Designing a nanobody against a polyhydroxyalkanoic acid system family protein

This site asks a binder to cover a greasy patch of helix and loop while satisfying the charged and polar groups beside it. Burying leucine and phenylalanine is generally favorable, but burying aspartate or arginine without a partner is costly. The target is a polyhydroxyalkanoic acid system family protein from Gammaproteobacteria, possibly a single domain of it. All structures and binding outcomes here are computed, not measured.

Target sequence: MPSIDIRHAHKKPLKEAKEKVTDVAKEIAKKFDLTYGWEGNVLHFERSGVNGKIALAKNEVHVTAELGFLLSMLKPAVESEIRKRLDQHFGTA

Starting nanobody: QVQLQESGGGLVQAGGSLRLSCAVSGITVSDRSMYWYRQAPGKQRELVAIIFISGFIFYADSAKGRFTISRDNTKNTVYLQMDNLKPEDTAVYYCNAHKGRTDYWGQGTQVTVSS

Computed backbone of the complex, before any changes:
Amino acid sequence: MPSIDIRHAHKKPLKEAKEKVTDVAKEIAKKFDLTYGWEGNVLHFERSGVNGKIALAKNEVHVTAELGFLLSMLKPAVESEIRKRLDQHFGTA
Amino acid sequence: QVQLQESGGGLVQAGGSLRLSCAVSGITVSDRSMYWYRQAPGKQRELVAIIFISGFIFYADSAKGRFTISRDNTKNTVYLQMDNLKPEDTAVYYCNAHKGRTDYWGQGTQVTVSS
Repeated sequence: MPSIDIRHAHKKPLKEAKEKVTDVAKEIAKKFDLTYGWEGNVLHFERSGVNGKIALAKNEVHVTAELGFLLSMLKPAVESEIRKRLDQHFGTA
Repeated sequence: QVQLQESGGGLVQAGGSLRLSCAVSGITVSDRSMYWYRQAPGKQRELVAIIFISGFIFYADSAKGRFTISRDNTKNTVYLQMDNLKPEDTAVYYCNAHKGRTDYWGQGTQVTVSS
């Protein structure tokens, strides 16, 4: 069961949505020292103690992530930042 | 070879202050997140603070308002300033870093807070 599970609606063309997801990933990765990369329409992001994905669908962005035991207290900060960046790039749902 | 070495622990009365240092060699503190953890006897190791490359800082609730993490890039050293210490802060404090998939830990420094 993932520690973080966020669904955010969007109505953008896939190419534009993919650019926006990349921007979200860049910003999150910069703040929390993550690496990321695309595999099809799923962006994977990770660091020691964090593994997650941003799955891009036609009308939805779905973020899931797991934090390891030693980083579990970081979960609210990571979740809050993800929600903030999704709202910034895709608009408030 | 990567080496993290904590220092600055000791015995202090409640309400007092200590500054912990983590001297680092073999990796650069400004290139990665740096962590402080602590472990009291019979308890699980717990996160105290993180300083990220970006300069973003996270504190565990038990540390907020009392502890300050910082780094000195020229000395390749990370600090934990601990103020208003409480008996509950008694623990071995560990500095931690990651390089790739490898975890590096210091030997720990004992902090003992007497009432």

Numbering runs sequentially along each chain, without an antibody scheme. The target's hydrophobic residues include helical F32, M73, L74 and A77 and loop residues F69, L70 and L71. Its polar side includes D33 and S48 in loops and E46 and R47 on a strand. Swaps are always in the nanobody, and each variant is compared with the parent, the best design so far.

1. The swaps are S to Y at position 33 (CDR1) and I to D at position 53 (CDR2). S33 hydrogen-bonds to target D33 and R47, while I53 rests against D33 and bonds to it through the backbone. The variant ranks far lower, with no reliable pose. Tyrosine may crowd the serine's space, and aspartate may repel target D33.

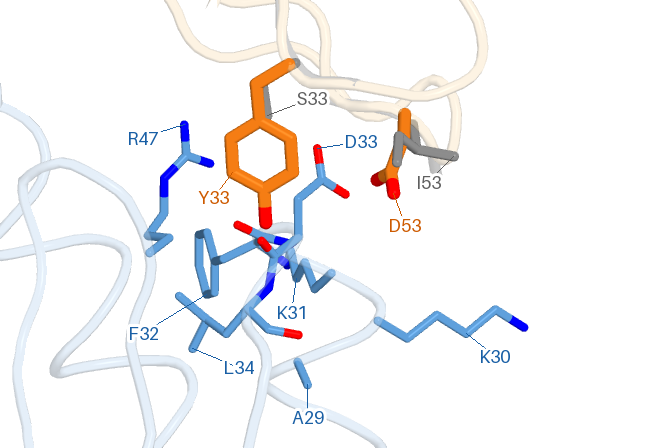
S to Y at 33 and I to D at 53, overlaid on the parent's pose near target D33 and R47, with old side chains gray, new ones orange and target residues blue. In every panel, a dashed line is a polar contact in that particular model; some don't hold up in repeat predictions, and the text doesn't count them.

2. Y to W at position 35 (CDR1) comes with F to P at position 56 (CDR2). Y35 hydrogen-bonds to target R47 and touches L71; F56 lies against target K31 and F32. Affinity is expected to fall sharply, and the placement becomes uncertain. Losing either the hydroxyl or the flat ring at 56 could be responsible.

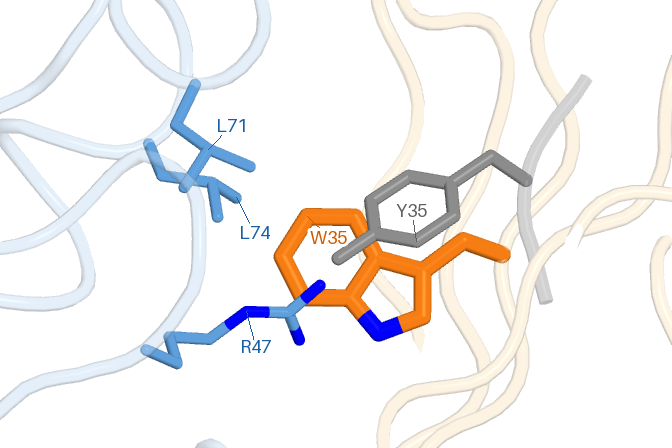
Y to W at 35, with target R47, L71 and L74.

3. S to A at position 33 removes the hydroxyl near target D33 and R47. F to W at position 52 (CDR2) enlarges a ring that contacts target F32, D33 and L74. This variant ranks much lower and has no dependable pose. Alanine cannot make side-chain hydrogen bonds, and tryptophan may be too wide.

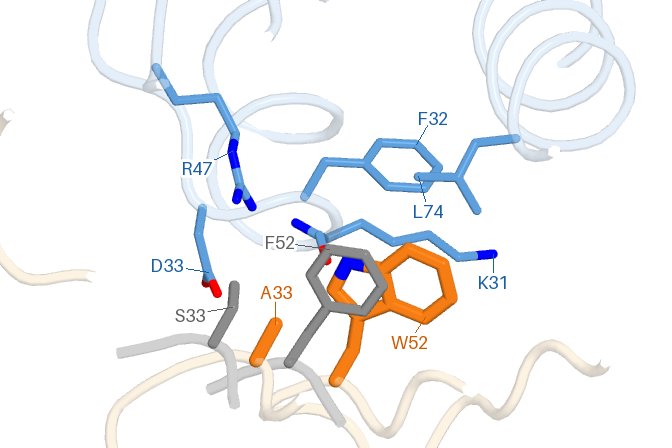
S to A at 33 and F to W at 52, with target F32, D33, R47 and L74.

4. The swaps are R to M at position 32 (CDR1), which only grazes target D33, and F to Y at position 58 (CDR2), which covers target M73, L74 and A77. They are expected to reduce affinity greatly, and no clear pose emerges. A hydroxyl may suit that nonpolar patch poorly, or the arginine's charge may matter near D33.

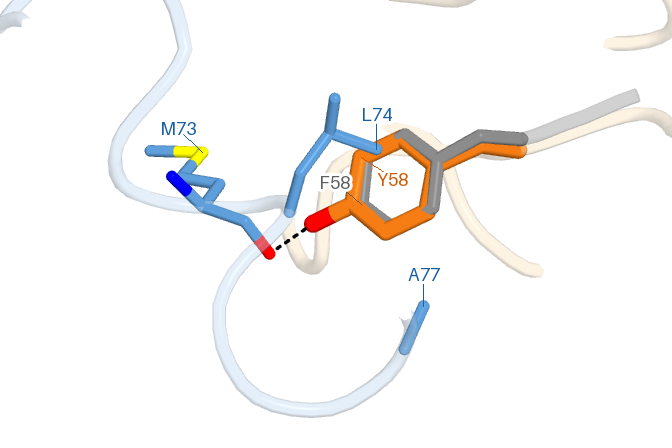
F to Y at 58, with target M73, L74 and A77.

5. F to E at position 52 replaces the ring against target F32, D33 and L74. H to L at position 98 (CDR3) replaces a hydrogen-bond partner of target S48. The pair ranks far lower, without a trustworthy pose. Both swaps plausibly mismatch their surroundings, putting charge against hydrophobic residues and hydrocarbon against a polar one.

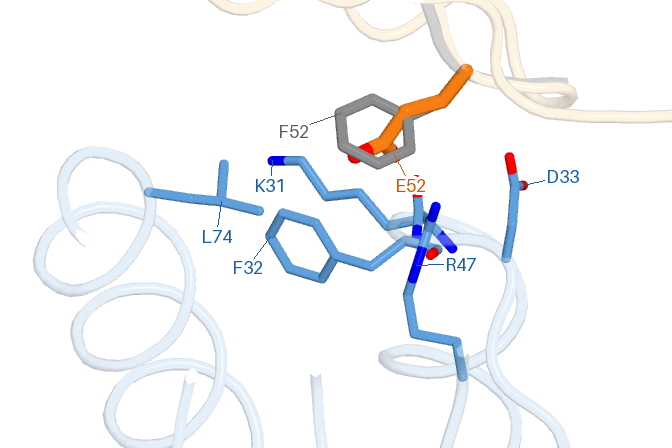
F to E at 52, overlaid on the parent's pose near target F32, D33 and L74.

6. S to E at position 33 and Y to E at position 35 alter residues that both hydrogen-bond to target R47. A large loss of affinity is predicted, and the pose is unresolved. Glutamate could in principle pair with arginine, but repulsion from target D33 may outweigh that.

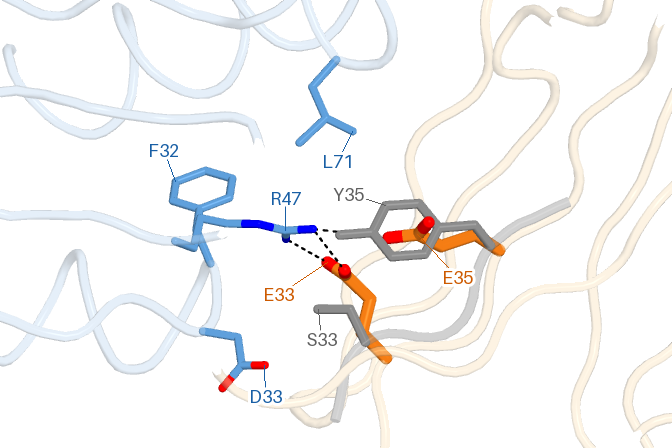
S to E at 33 and Y to E at 35, with target D33, R47 and L71.

7. S to N at position 33 changes the partner of target D33 and R47, while F to Y at position 56 changes the ring on target K31 and F32. The variant ranks far below the parent and cannot be placed reliably. Both swaps look conservative, but even asparagine may be too long for the serine's bonding geometry.

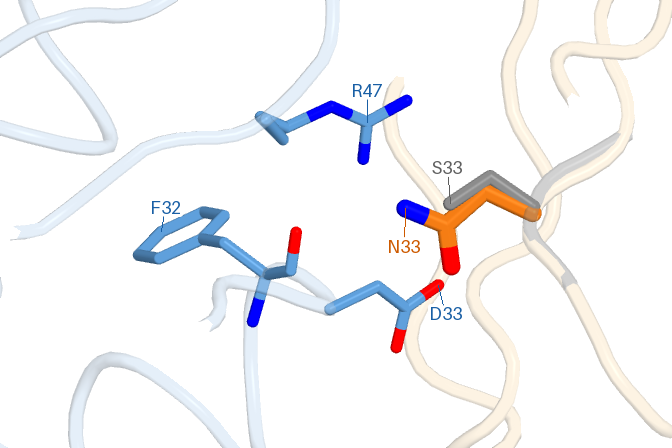
S to N at 33, overlaid on the parent's pose near target F32, D33 and R47.

8. S to V at position 33, beside target D33 and R47, accompanies F to Y at position 58, over target M73, L74 and A77. The swaps are expected to reduce affinity steeply, leaving no credible pose. Valine lacks serine's hydroxyl, though tyrosine at 58, shared with variant 4, is also suspect.

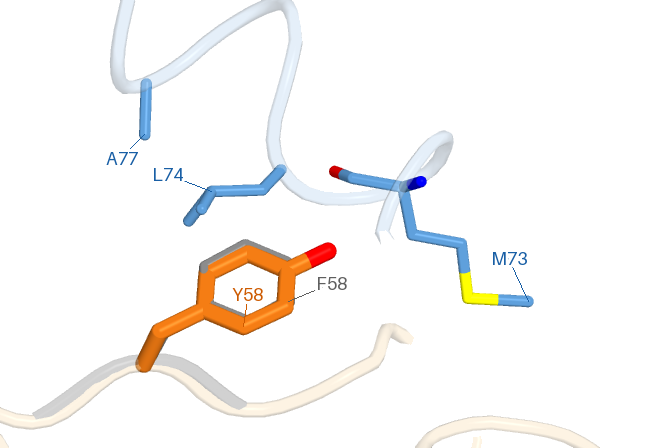
F to Y at 58, overlaid on the parent's pose near target M73, L74 and A77.

9. F to P at position 58 shrinks the residue on target M73, L74 and A77. G to Y at position 100 (CDR3) adds a ring where there is no stable contact. The variant is expected to enhance affinity and becomes the parent, carrying both swaps forward. P58 still touches M73 and L74, and nanobody F56 takes over A77. Y100 lies against target T35 and forms a backbone-to-backbone hydrogen bond with S48. Nanobody L47 and S54 gain contact with target M73 and K31, respectively. In exchange, the S33 bond to target R47, the H98 bond to S48 and the W105 contact with L70 disappear. The new CDR3 anchor may outweigh these losses, but neither swap is tested alone.

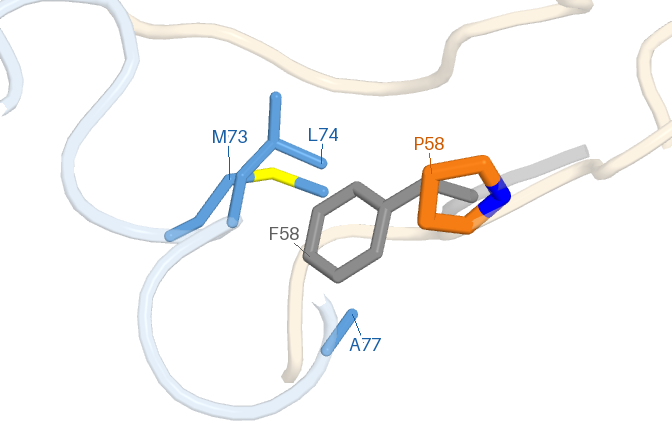
F to P at 58, with target M73, L74 and A77.

10. Y to S at position 35 shortens a hydrogen-bond partner of target R47, and I to Y at position 53 enlarges the residue against target D33. The variant ranks lower. S35 makes no lasting contact, probably for lack of reach, and Y53 keeps only the backbone bond. Nanobody L47 replaces I50 on target L74, and Y100 loses its backbone pairing with S48.

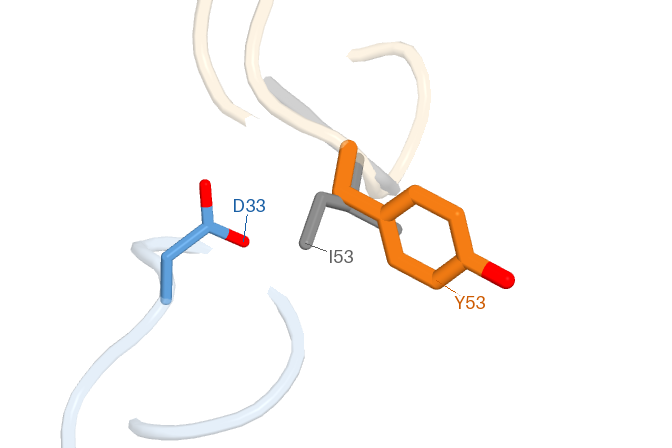
I to Y at 53, with target D33.

11. The swaps, both in CDR2, are S to T at position 54 and Y to F at position 59. S54 touches target K31 and hydrogen-bonds to its backbone; Y59 just brushes target M73. Predicted affinity drops sharply, with no reliable pose. Threonine's methyl may crowd K31, but the contacts hardly explain so large an effect.

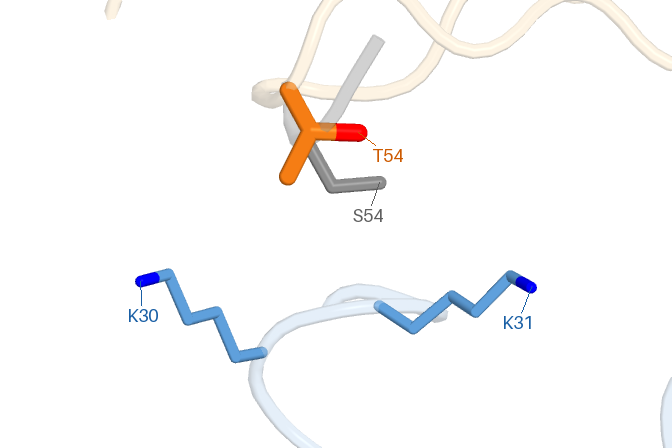
S to T at 54, with target K30 and K31.

12. Y to F at position 59, at the fringe of target M73, now joins H to Y at position 98. In this parent H98 hydrogen-bonds to target R47 and touches both R47 and S48. The variant ranks much lower, its placement uncertain. Tyrosine may be too long at 98, although the swap shared with variant 11 could equally be the cause.

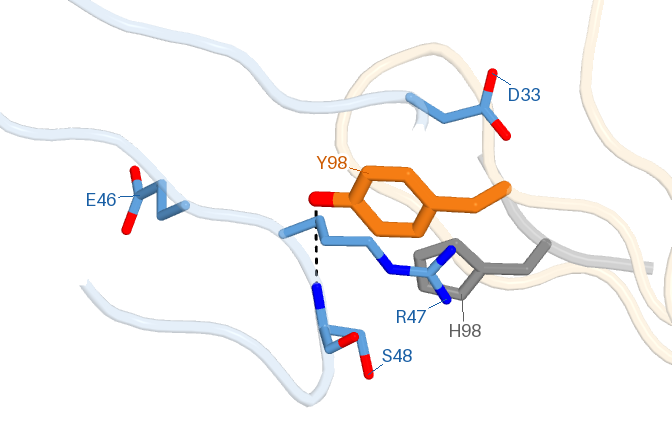
H to Y at 98, with target E46, R47 and S48.

13. I to K at position 53, against target D33, is paired with D to Y at position 103 (CDR3), which scarcely meets target S48. The pair is expected to reduce affinity. K53 keeps the backbone bond but forms no salt bridge, and Y103 settles against S48. Nanobody S33, Y35 and Y37 gain contacts with target R47, L71 and L70, respectively, yet Y100 loses both its T35 contact and its backbone pairing with S48. The new ring may displace that anchor.

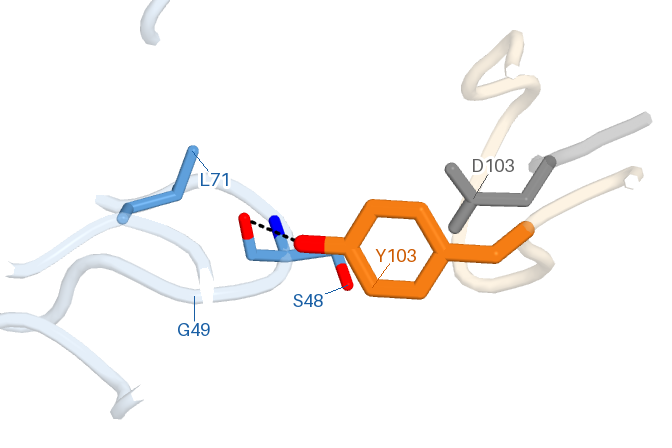
D to Y at 103, with target S48, G49 and L71.

14. S to N at position 33 and I to R at position 53 change residues that both bond to target D33. The result ranks far lower and lacks a convincing pose. A positive charge near aspartate looks attractive, but arginine may not fit, and asparagine may disturb the serine's bond.

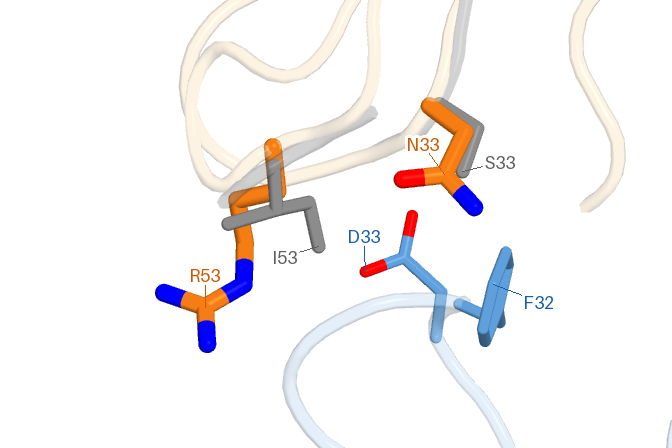
S to N at 33 and I to R at 53, overlaid on the parent's pose near target F32 and D33.

15. S to L at position 54 replaces the hydrogen-bond partner of the target K31 backbone. F to Y at position 56 modifies the ring on target K31, F32 and A77. This variant ranks lower. Y56 retains those contacts, while L54 gives up K31 for K30, suggesting that the lost serine matters more. Nanobody D103 gains a bond to target S48, but Y100 loses its backbone pairing there.

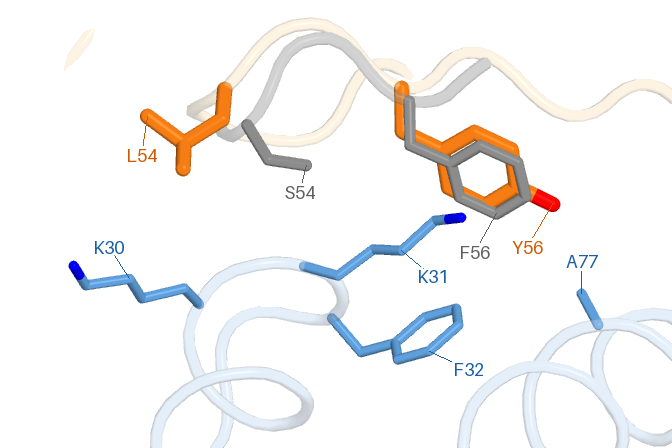
S to L at 54 and F to Y at 56, with target K30, K31, F32 and A77.

16. S to N at position 33 and Y to M at position 35 replace the hydroxyls that bond to target D33 and R47, respectively. They are expected to reduce affinity severely, and no firm pose results. Methionine is a poor hydrogen-bond partner for arginine, and asparagine may again fit badly.

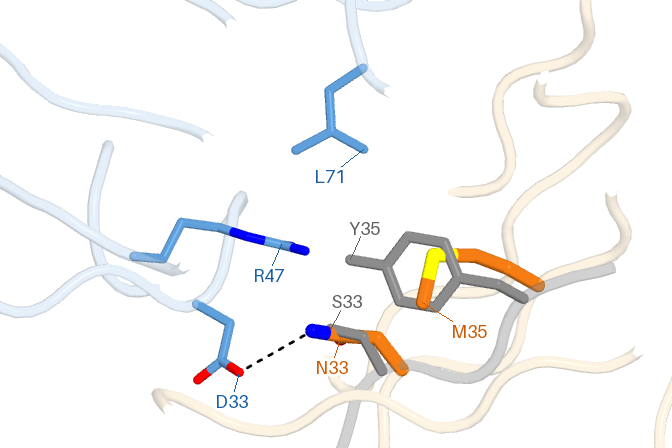
S to N at 33 and Y to M at 35, with target D33, R47 and L71.

17. Y to W at position 35 enlarges the partner of target R47, and F to W at position 52 enlarges the ring on target F32, D33 and L74. The variant falls far down the ranking, with an uncertain pose. The indoles may crowd the interface, and the hydroxyl for R47 is gone.

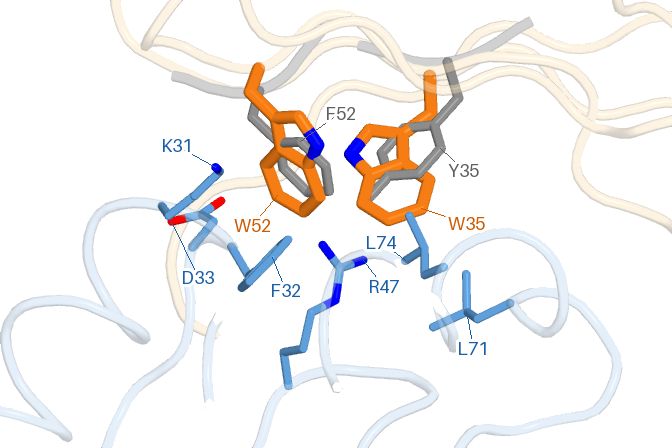
Y to W at 35 and F to W at 52, with target F32, D33, R47 and L74.

18. In CDR3, K to R at position 99 changes a residue with no persistent contact, and R to F at position 101 changes one salt-bridged to target E46. The variant ranks higher, and both swaps are kept. R99 forms a salt bridge with target D33, while F101 lies across E46, R47 and S48. Y100 extends onto target D33 and L34, and I50 reaches M73, although I53 no longer rests against D33, nor H98 against S48. Exchanging one salt bridge for another while adding aromatic coverage may explain the gain, which neither swap can claim alone.

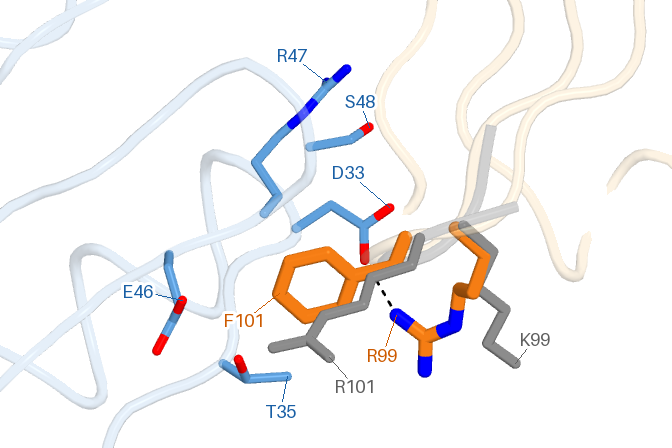
K to R at 99 and R to F at 101, with target D33, E46, R47 and S48.

Variant 18 is the best design overall, carrying P58, R99, Y100 and F101. It ranks far higher than the start, and its predicted interface is moderately confident.

Final nanobody: QVQLQESGGGLVQAGGSLRLSCAVSGITVSDRSMYWYRQAPGKQRELVAIIFISGFIPYADSAKGRFTISRDNTKNTVYLQMDNLKPEDTAVYYCNAHRYFTDYWGQGTQVTVSS

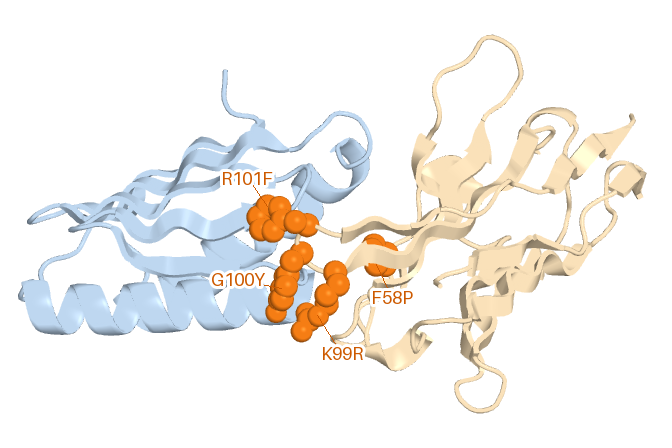
The final complex, with the target pale blue, the nanobody pale orange and side chains that differ from the start as orange spheres.

The predictions favor nonpolar cover for the target's helices: nanobody L47, I50 and P58 over M73 and L74, and phenylalanines at 52 and 56 around F32. Framework Y37, Q44 and R45 cover the target's F69 and L70 loop.

On the polar side, they favor small serines at 33 and 54 for target D33 and the K31 backbone, tyrosine at 35 and histidine at 98 for target R47, and arginine at 99 for D33. Aromatic rings at 100 and 101 spread over the target's strands and adjoining loops. The backbone bond between Y100 and target S48 seems worth protecting, since it is missing from every lower-ranked variant that keeps a clear pose.

The predictions disfavor replacing nanobody S33, Y35 or S54, enlarging F52, adding acidic residues near target D33, and putting charge at 53 or tyrosine at 58. Because every swap comes with a partner, these preferences remain inferences about individual positions.